User: The target is an Activator of Hsp90 ATPase homologue 1/2-like C-terminal domain-containing protein from unclassified Candidatus Eisenbacteria, possibly just one domain of it.

Target sequence: MPDPITVLDFRTELRAPIERVFAAVTEGPHLAHWLCDEARSDPQPGGRLTLIWTRPGSTPQPFEARWVVFEPTSSAAFDGGHSGYPDGYAGRVGFELASRGEGTVLVTRHRLPARPDYEPISATYRAAWPRALERLVAYLDGETPAASS

Starting minibinder, 77 residues: GDESDENEVFYLLKLLAAVVKRFAKNPNVGVPDFIYLAILIIKFLNSDSKSREDVLIEFLDFVKEFLEDEDEEEEEQ

The predicted pose of the binder on its target:
Amino acid sequence: MPDPITVLDFRTELRAPIERVFAAVTEGPHLAHWLCDEARSDPQPGGRLTLIWTRPGSTPQPFEARWVVFEPTSSAAFDGGHSGYPDGYAGRVGFELASRGEGTVLVTRHRLPARPDYEPISATYRAAWPRALERLVAYLDGETPAASS
Amino acid sequence: GDESDENEVFYLLKLLAAVVKRFAKNPNVGVPDFIYLAILIIKFLNSDSKSREDVLIEFLDFVKEFLEDEDEEEEEQ
């Protein structure tokens, strides 16, 4: 039997076209608007990804990753982790995109080990993803709306 | 010994998970707050028994600011 995993699964409907959503989940300047405070991304298969969150009085500990799936504009996923994960396993974050009319359906999946020592980490990410994805919607839907009048 | 430390760590991990679930109910908690919490949990997992107490204190000091908004007992009706 394979080792059990926890899959955190979120569905987001966006008005933005699929090319914009794919750029927003893979490119550093976009990631820094919704997911983190600073991001560097080499958006290609095997490319490096660095995500940084900044809090007053704290030294940032970067999240370091690589793109392990990169199939524009339908799929991208990265493996990585924060410094100090005990077994080096940080889970996989995957984005699957499909067009729906002029907009996009984004499915975000975060795969983590289903181990007792991961329970508080899994609980943290389960709560964090909706907050980040709300920022993604605001970021993409707040750009230059055509019906401002 | 070490076996006593492992039992203590196991129970503390369950406590941390329960606290995270309460912390997450506060709508004012943002993504950077969750990431900081995750890093504190990672520090806890990588600390010896002496340093774990310091990390736990930091964890509790951080989360209590957000849990105090949920102590409004007049709203339980």
């Amino acid at each position: 039997m394979p080792d059990p995993i926890t899959v955190l699964d979120f569905r987001t409907e966006l008005r933005a076209p699929i090319e914009r959503v794919f750029a927003a989940v893979t490119e550093g300047p976009h990631l820094a608007h919704w997911l983190c405070d600073e991001a560097r991304s080499d958006p290609q298969p095997g490319g490096r990804l660095t995500l940084i969150w900044t809090r007053p009085g704290s030294t940032p500990q970067p999240f370091e990753a690589r793109w392990v799936v990169f199939e524009p504009t339908s799929s991208a996923a990265f493996d990585g982790g924060h410094s100090g994960y005990p077994d080096g396993y940080a889970g996989r974050v995957g984005f699957e995109l499909a067009s729906r009319g002029e907009g996009t359906v984004l499915v975000t999946r975060h795969r983590l080990p289903a181990r007792p020592d991961y329970e508080p980490i899994s609980a943290t990410y389960r709560a964090a993803w909706p907050r980040a994805l709300e920022r993604l919607v605001a970021y993409l839907d707040g750009e230059t709306p055509a019906a401002s009048s | 010994g070490d076996e006593s430390d492992e039992n203590e760590v196991f129970y503390l991990l369950k406590l941390l998970a329960a606290v995270v679930k309460r912390f997450a109910k506060n709508p004012n908690v943002g993504v950077p707050d969750f990431i900081y919490l995750a890093i504190l949990i990672i520090k806890f997992l990588n600390s010896d028994s002496k340093s774990r107490e310091d990390v736990l204190i930091e964890f509790l000091d951080f989360v209590k600011e957000f849990l105090e908004d949920e102590d409004e007992e007049e709203e339980e009706q």

Where is the site?

Advisor: It spans the target's helical stretch from P116 to R135 and loops carrying W53, R55, Q61 and H82 to P86. All structures and binding effects here are computed, not measured.

User: Is the binder change F34K predicted to improve on the start?

Advisor: No, it is a large step backward. F34, in binder helix 2, lies against target T124, A127, A128 and R131. With lysine, no reliable complex emerges, probably because a broad nonpolar ring gives way to a positive charge beside R131.

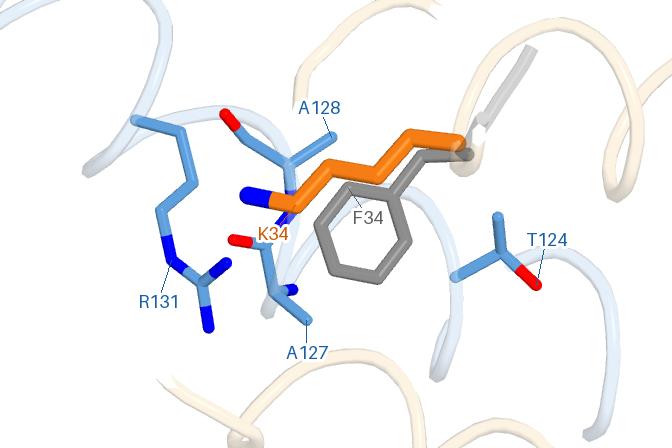
F34K, overlaid on the earlier pose, by target T124, A127, A128 and R131, with the old side chain gray, the new orange and the target blue. Dashes in these pictures mark polar contacts in a single prediction; only those that persist from model to model count as bonds in the text.

User: What does A24L do to predicted binding?

Advisor: It weakens it sharply. The backbone of A24, in binder helix 1, hydrogen-bonds to target R131. The leucine variant has no dependable pose, suggesting that this close approach leaves little room for bulk.

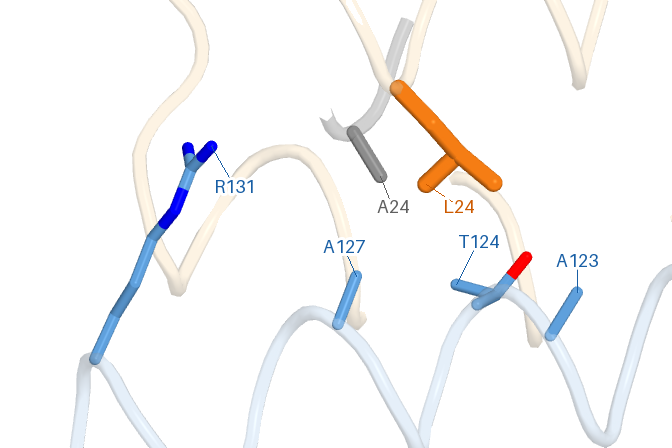
A24L near target A123, T124, A127 and R131.

User: True or false: A17F with I41K would cost predicted binding.

Advisor: True, a great deal. Binder A17 touches target E119 and P120, while I41 touches P120 and I121. The variant's placement is uncertain. Crowding by the ring or burial of the charge could each be responsible.

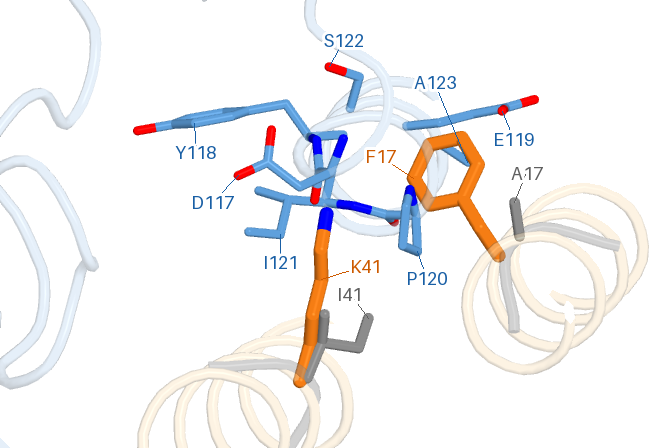
A17F and I41K, overlaid on the earlier pose, by target D117 to A123.

User: Is L13I with I42L expected to be an improvement?

Advisor: Yes, and both are carried forward as the running best. In binder helix 1, I13 keeps the contact with target D117 and adds P120. In helix 2, L42 keeps Y85 and adds I121. Reshaping these nonpolar side chains may improve the fit, though neither earns the credit alone.

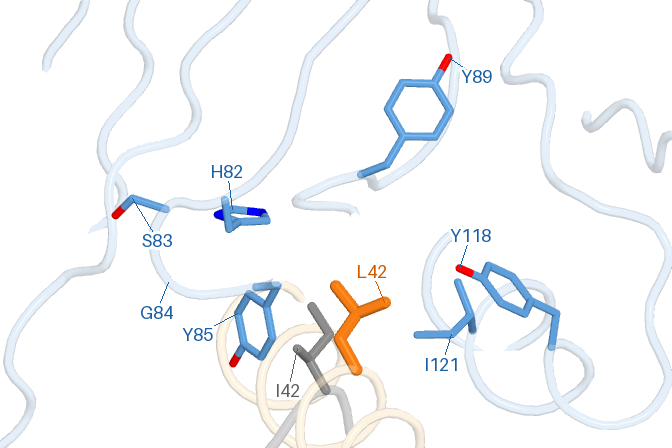
I42L among target H82 to Y85, Y89, Y118 and I121.

User: What does A38L do to modelled binding?

Advisor: It strengthens it and joins the running best. Alanine in binder helix 2 touches only target Y125, while leucine also reaches I121, plausibly filling a nonpolar gap. Nearby contacts rearrange: binder K14 gains a salt bridge to E119, L45 trades D117 for P86, and N46 hydrogen-bonds to the G84 backbone.

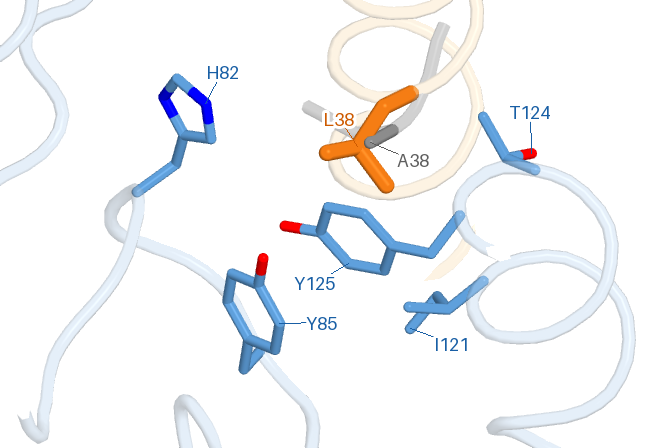
A38L among target H82, Y85, I121, T124 and Y125.

User: True or false: F23L with L45Q would cost predicted binding.

Advisor: True. Binder F23 has no stable target contact, and L23 only grazes R131. Q45 swaps leucine's contacts with target P86 and I121 for a hydrogen bond to the D117 backbone. That may be a poor trade, but F23L could also contribute.

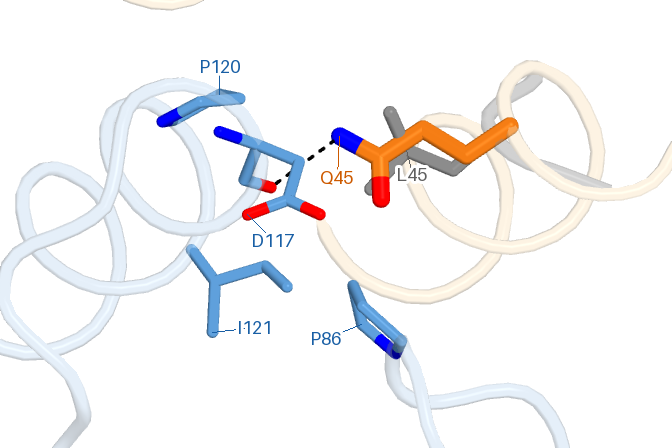
L45Q near target P86, D117, P120 and I121.

User: Is A17L with L45Q predicted to beat the running best?

Advisor: No, it is a step backward. Binder L17 still meets target E119 and P120, and Q45 makes the same swap as before. The binder's K14–E119 and D33–R55 salt bridges disappear, as does its I13 contact with D117.

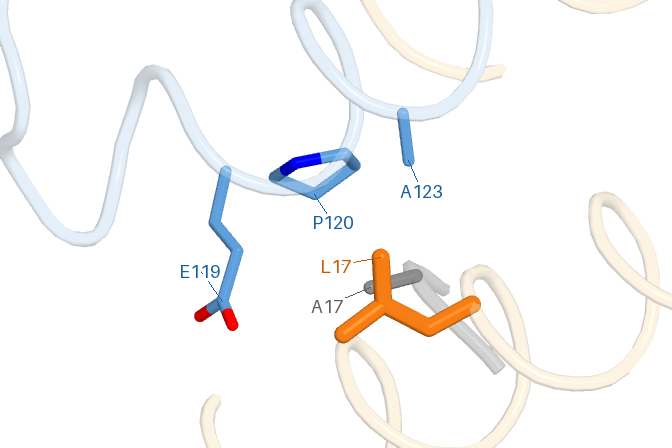
A17L beside target E119, P120 and A123.

User: What does A17L alone do to predicted binding?

Advisor: It weakens it. Leucine touches the same target residues as alanine, yet binder I13 loses D117, K14 loses E119 and I39 loses Q61. The larger side chain may nudge helix 1 away from the target.

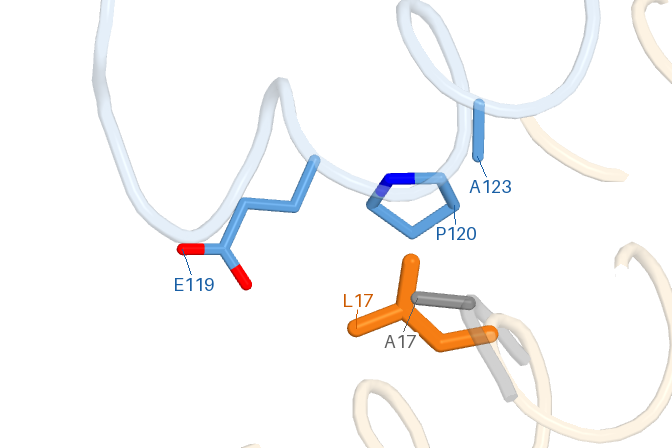
A17L with target E119, P120 and A123.

User: True or false: A17L with N46H would cost modelled binding.

Advisor: True, and heavily. Binder L17 keeps E119 and P120, while H46, in helix 2, hydrogen-bonds to the target backbone at S83 as well as G84. However, I13 again loses D117, and D33 loses R55. The drop exceeds that of A17L alone, suggesting that histidine adds a cost despite its bonding.

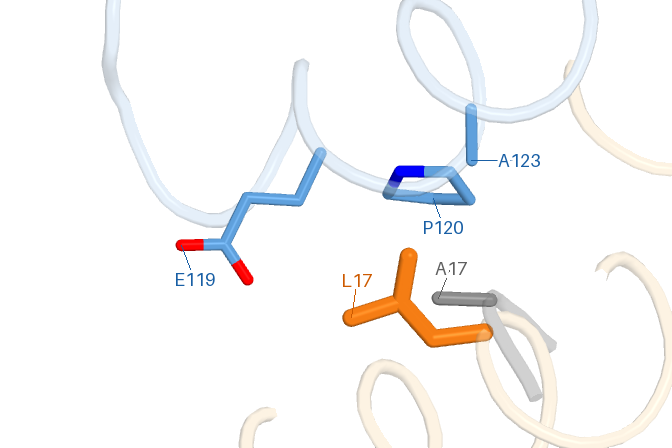
A17L next to target E119, P120 and A123.

User: Is A24V with L42E predicted to improve on the running best?

Advisor: No, it falls far behind. Binder V24 touches target A127 but loses the backbone bond to R131. E42 gives up I121 and sits among H82, Y85 and Y89. Added bulk at 24 or a partly buried charge at 42 could explain the loss.

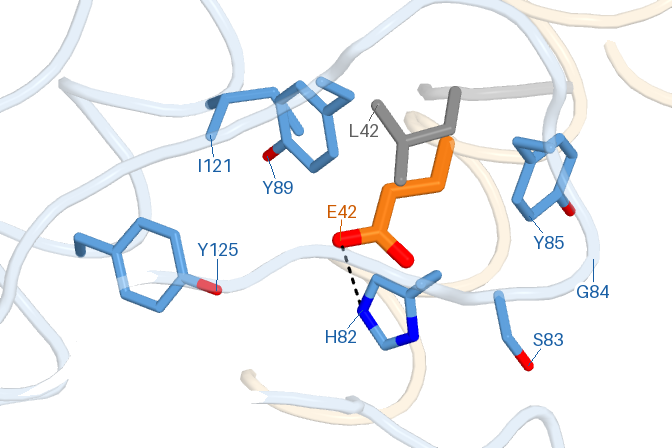
L42E among target H82 to Y85, Y89, I121 and Y125.

User: What does N46H alone do to predicted binding?

Advisor: It weakens it. Here the binder's histidine rests against target P86 in place of asparagine's bond to G84, and K14 loses its salt bridge. The rigid ring may fit this loop awkwardly.

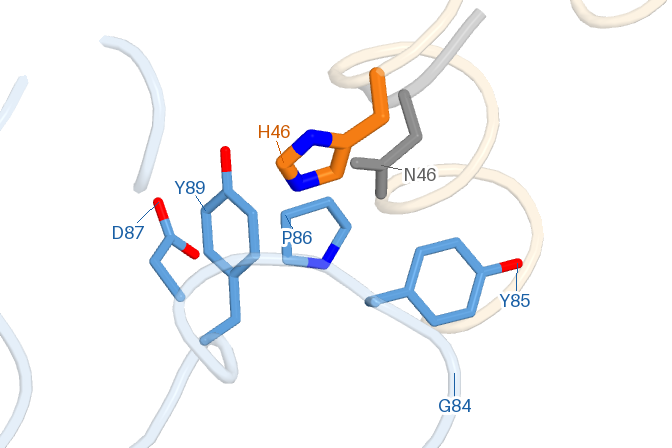
N46H near target G84 to D87 and Y89.

User: True or false: I35M would cost predicted binding.

Advisor: False, binding is retained, and the running best stands. Both side chains, in binder helix 2, lie against target W53, which appears to accept either nonpolar shape.

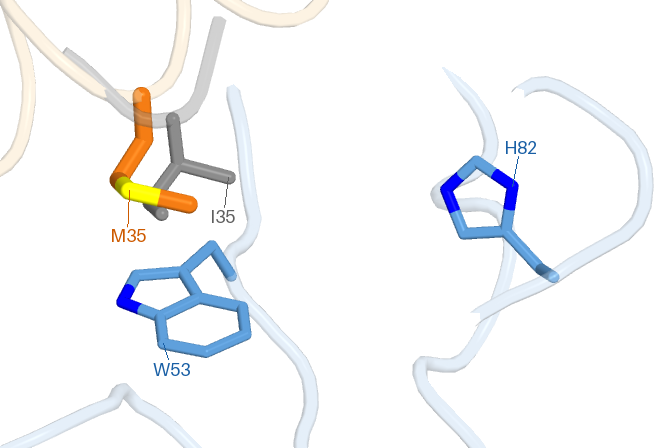
I35M beside target W53 and H82.

User: Is N46K expected to be an improvement?

Advisor: No, it is roughly equal and is not kept. The binder's lysine still touches target G84 without asparagine's hydrogen bond, so that bond seems dispensable. A flexible chain with a polar tip may suit this spot too.

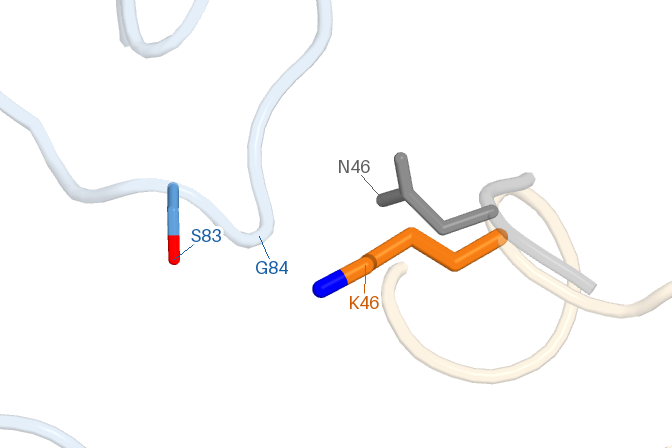
N46K by target S83 and G84.

User: What does Y36R do to modelled binding?

Advisor: It weakens it severely. Y36, in binder helix 2, rests against target R55, and the arginine variant yields no trustworthy pose. Aromatic rings pair well with arginine, whereas another positive charge may repel it.

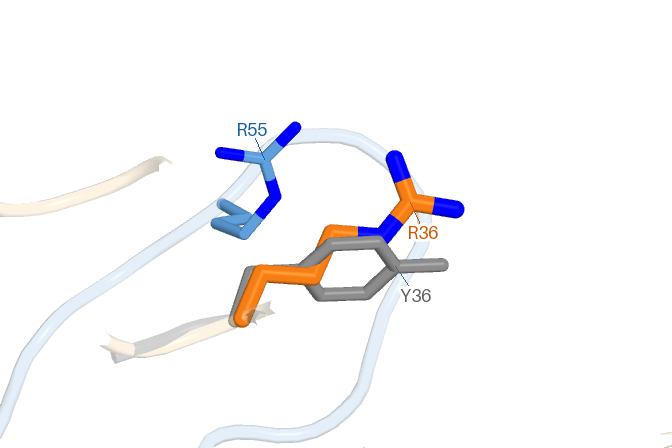
Y36R, overlaid on the earlier pose, by target R55.

User: True or false: I35M with S51E would cost predicted binding.

Advisor: False, it holds level, and neither change is kept. Binder M35 again meets target W53. Position 51, in helix 3, makes no lasting target contact as serine or glutamate. The D33–R55 salt bridge is lost without evident cost, as it is with N46K.

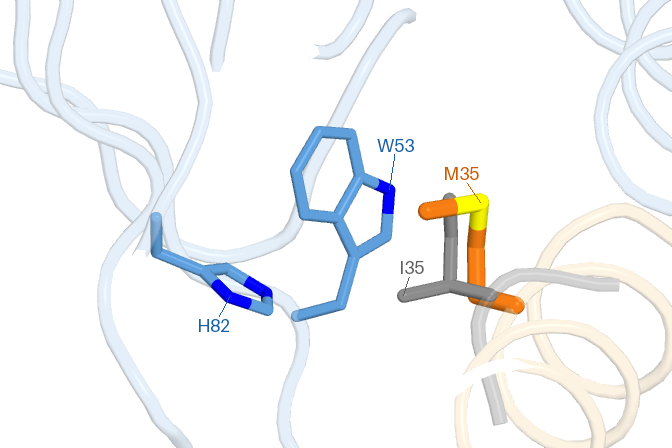
I35M with target W53 and H82.

User: Is N46L predicted to improve on the running best?

Advisor: No, it is far worse. Binder N46 bonds to target G84, while the leucine variant has no reliable placement. Since lysine is tolerated, the lost bond alone is an unlikely cause. A branched, wholly nonpolar side chain may sit poorly against exposed backbone.

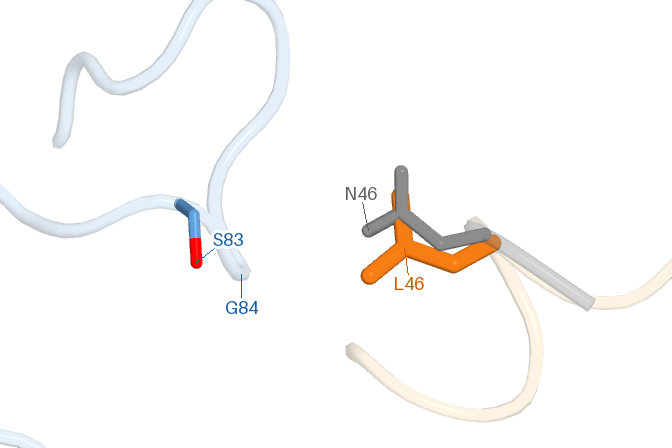
N46L by target S83 and G84.

User: What does F62H do to predicted binding?

Advisor: It weakens it greatly. F62, in binder helix 3, touches target R55, and no dependable complex emerges with histidine. The smaller, more polar ring may partner arginine less well or unsettle the binder's own fold.

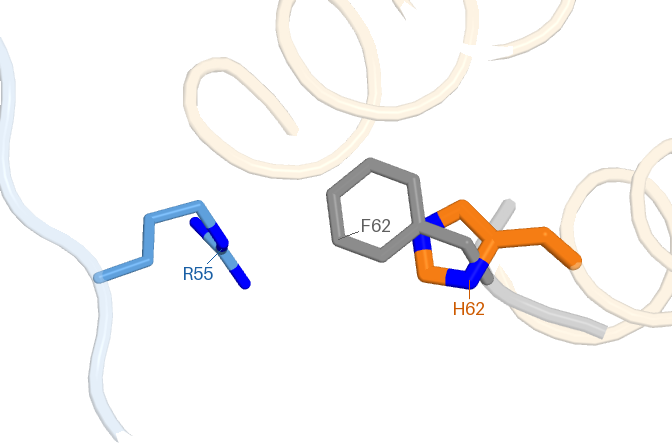
F62H, overlaid on the earlier pose, by target R55.

User: Which design is best overall?

Advisor: The one carrying L13I, A38L and I42L. It is predicted to bind far better than the start, with a confidently modelled interface.

Its sequence: GDESDENEVFYLIKLLAAVVKRFAKNPNVGVPDFIYLLILILKFLNSDSKSREDVLIEFLDFVKEFLEDEDEEEEEQ

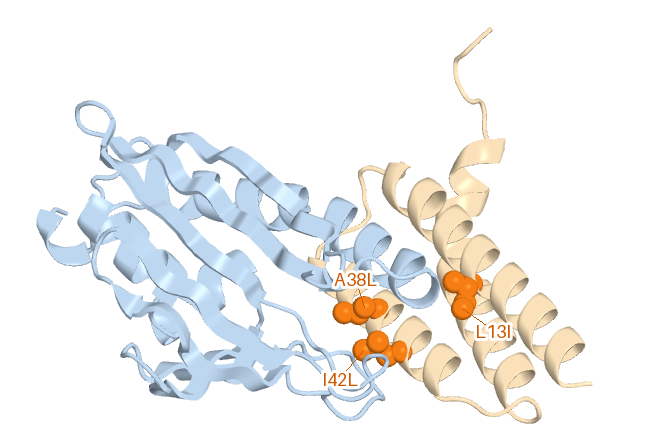
The final complex, with the target pale blue, the binder pale orange and the changed side chains as orange spheres.

User: What does this target want from a binder?

Advisor: The predictions favor a nonpolar face on binder helix 2: F34 against the target helix, L38 between I121 and Y125, and isoleucine or methionine at 35 against W53. I13, I41, L42 and L45 extend the coverage around target P120, I121, Y85 and P86, though these are only tested in combinations.

They also favor aromatic Y36 and F62 beside target R55, small alanines at binder 17 and 24, and asparagine or lysine at 46 by the G84 loop. They argue against bulk at 17 or 24, positive charge at 34 or 36, histidine or leucine at 46, and histidine at 62. Charged or polar replacements at 41, 42 and 45 also look unfavorable, with less certainty.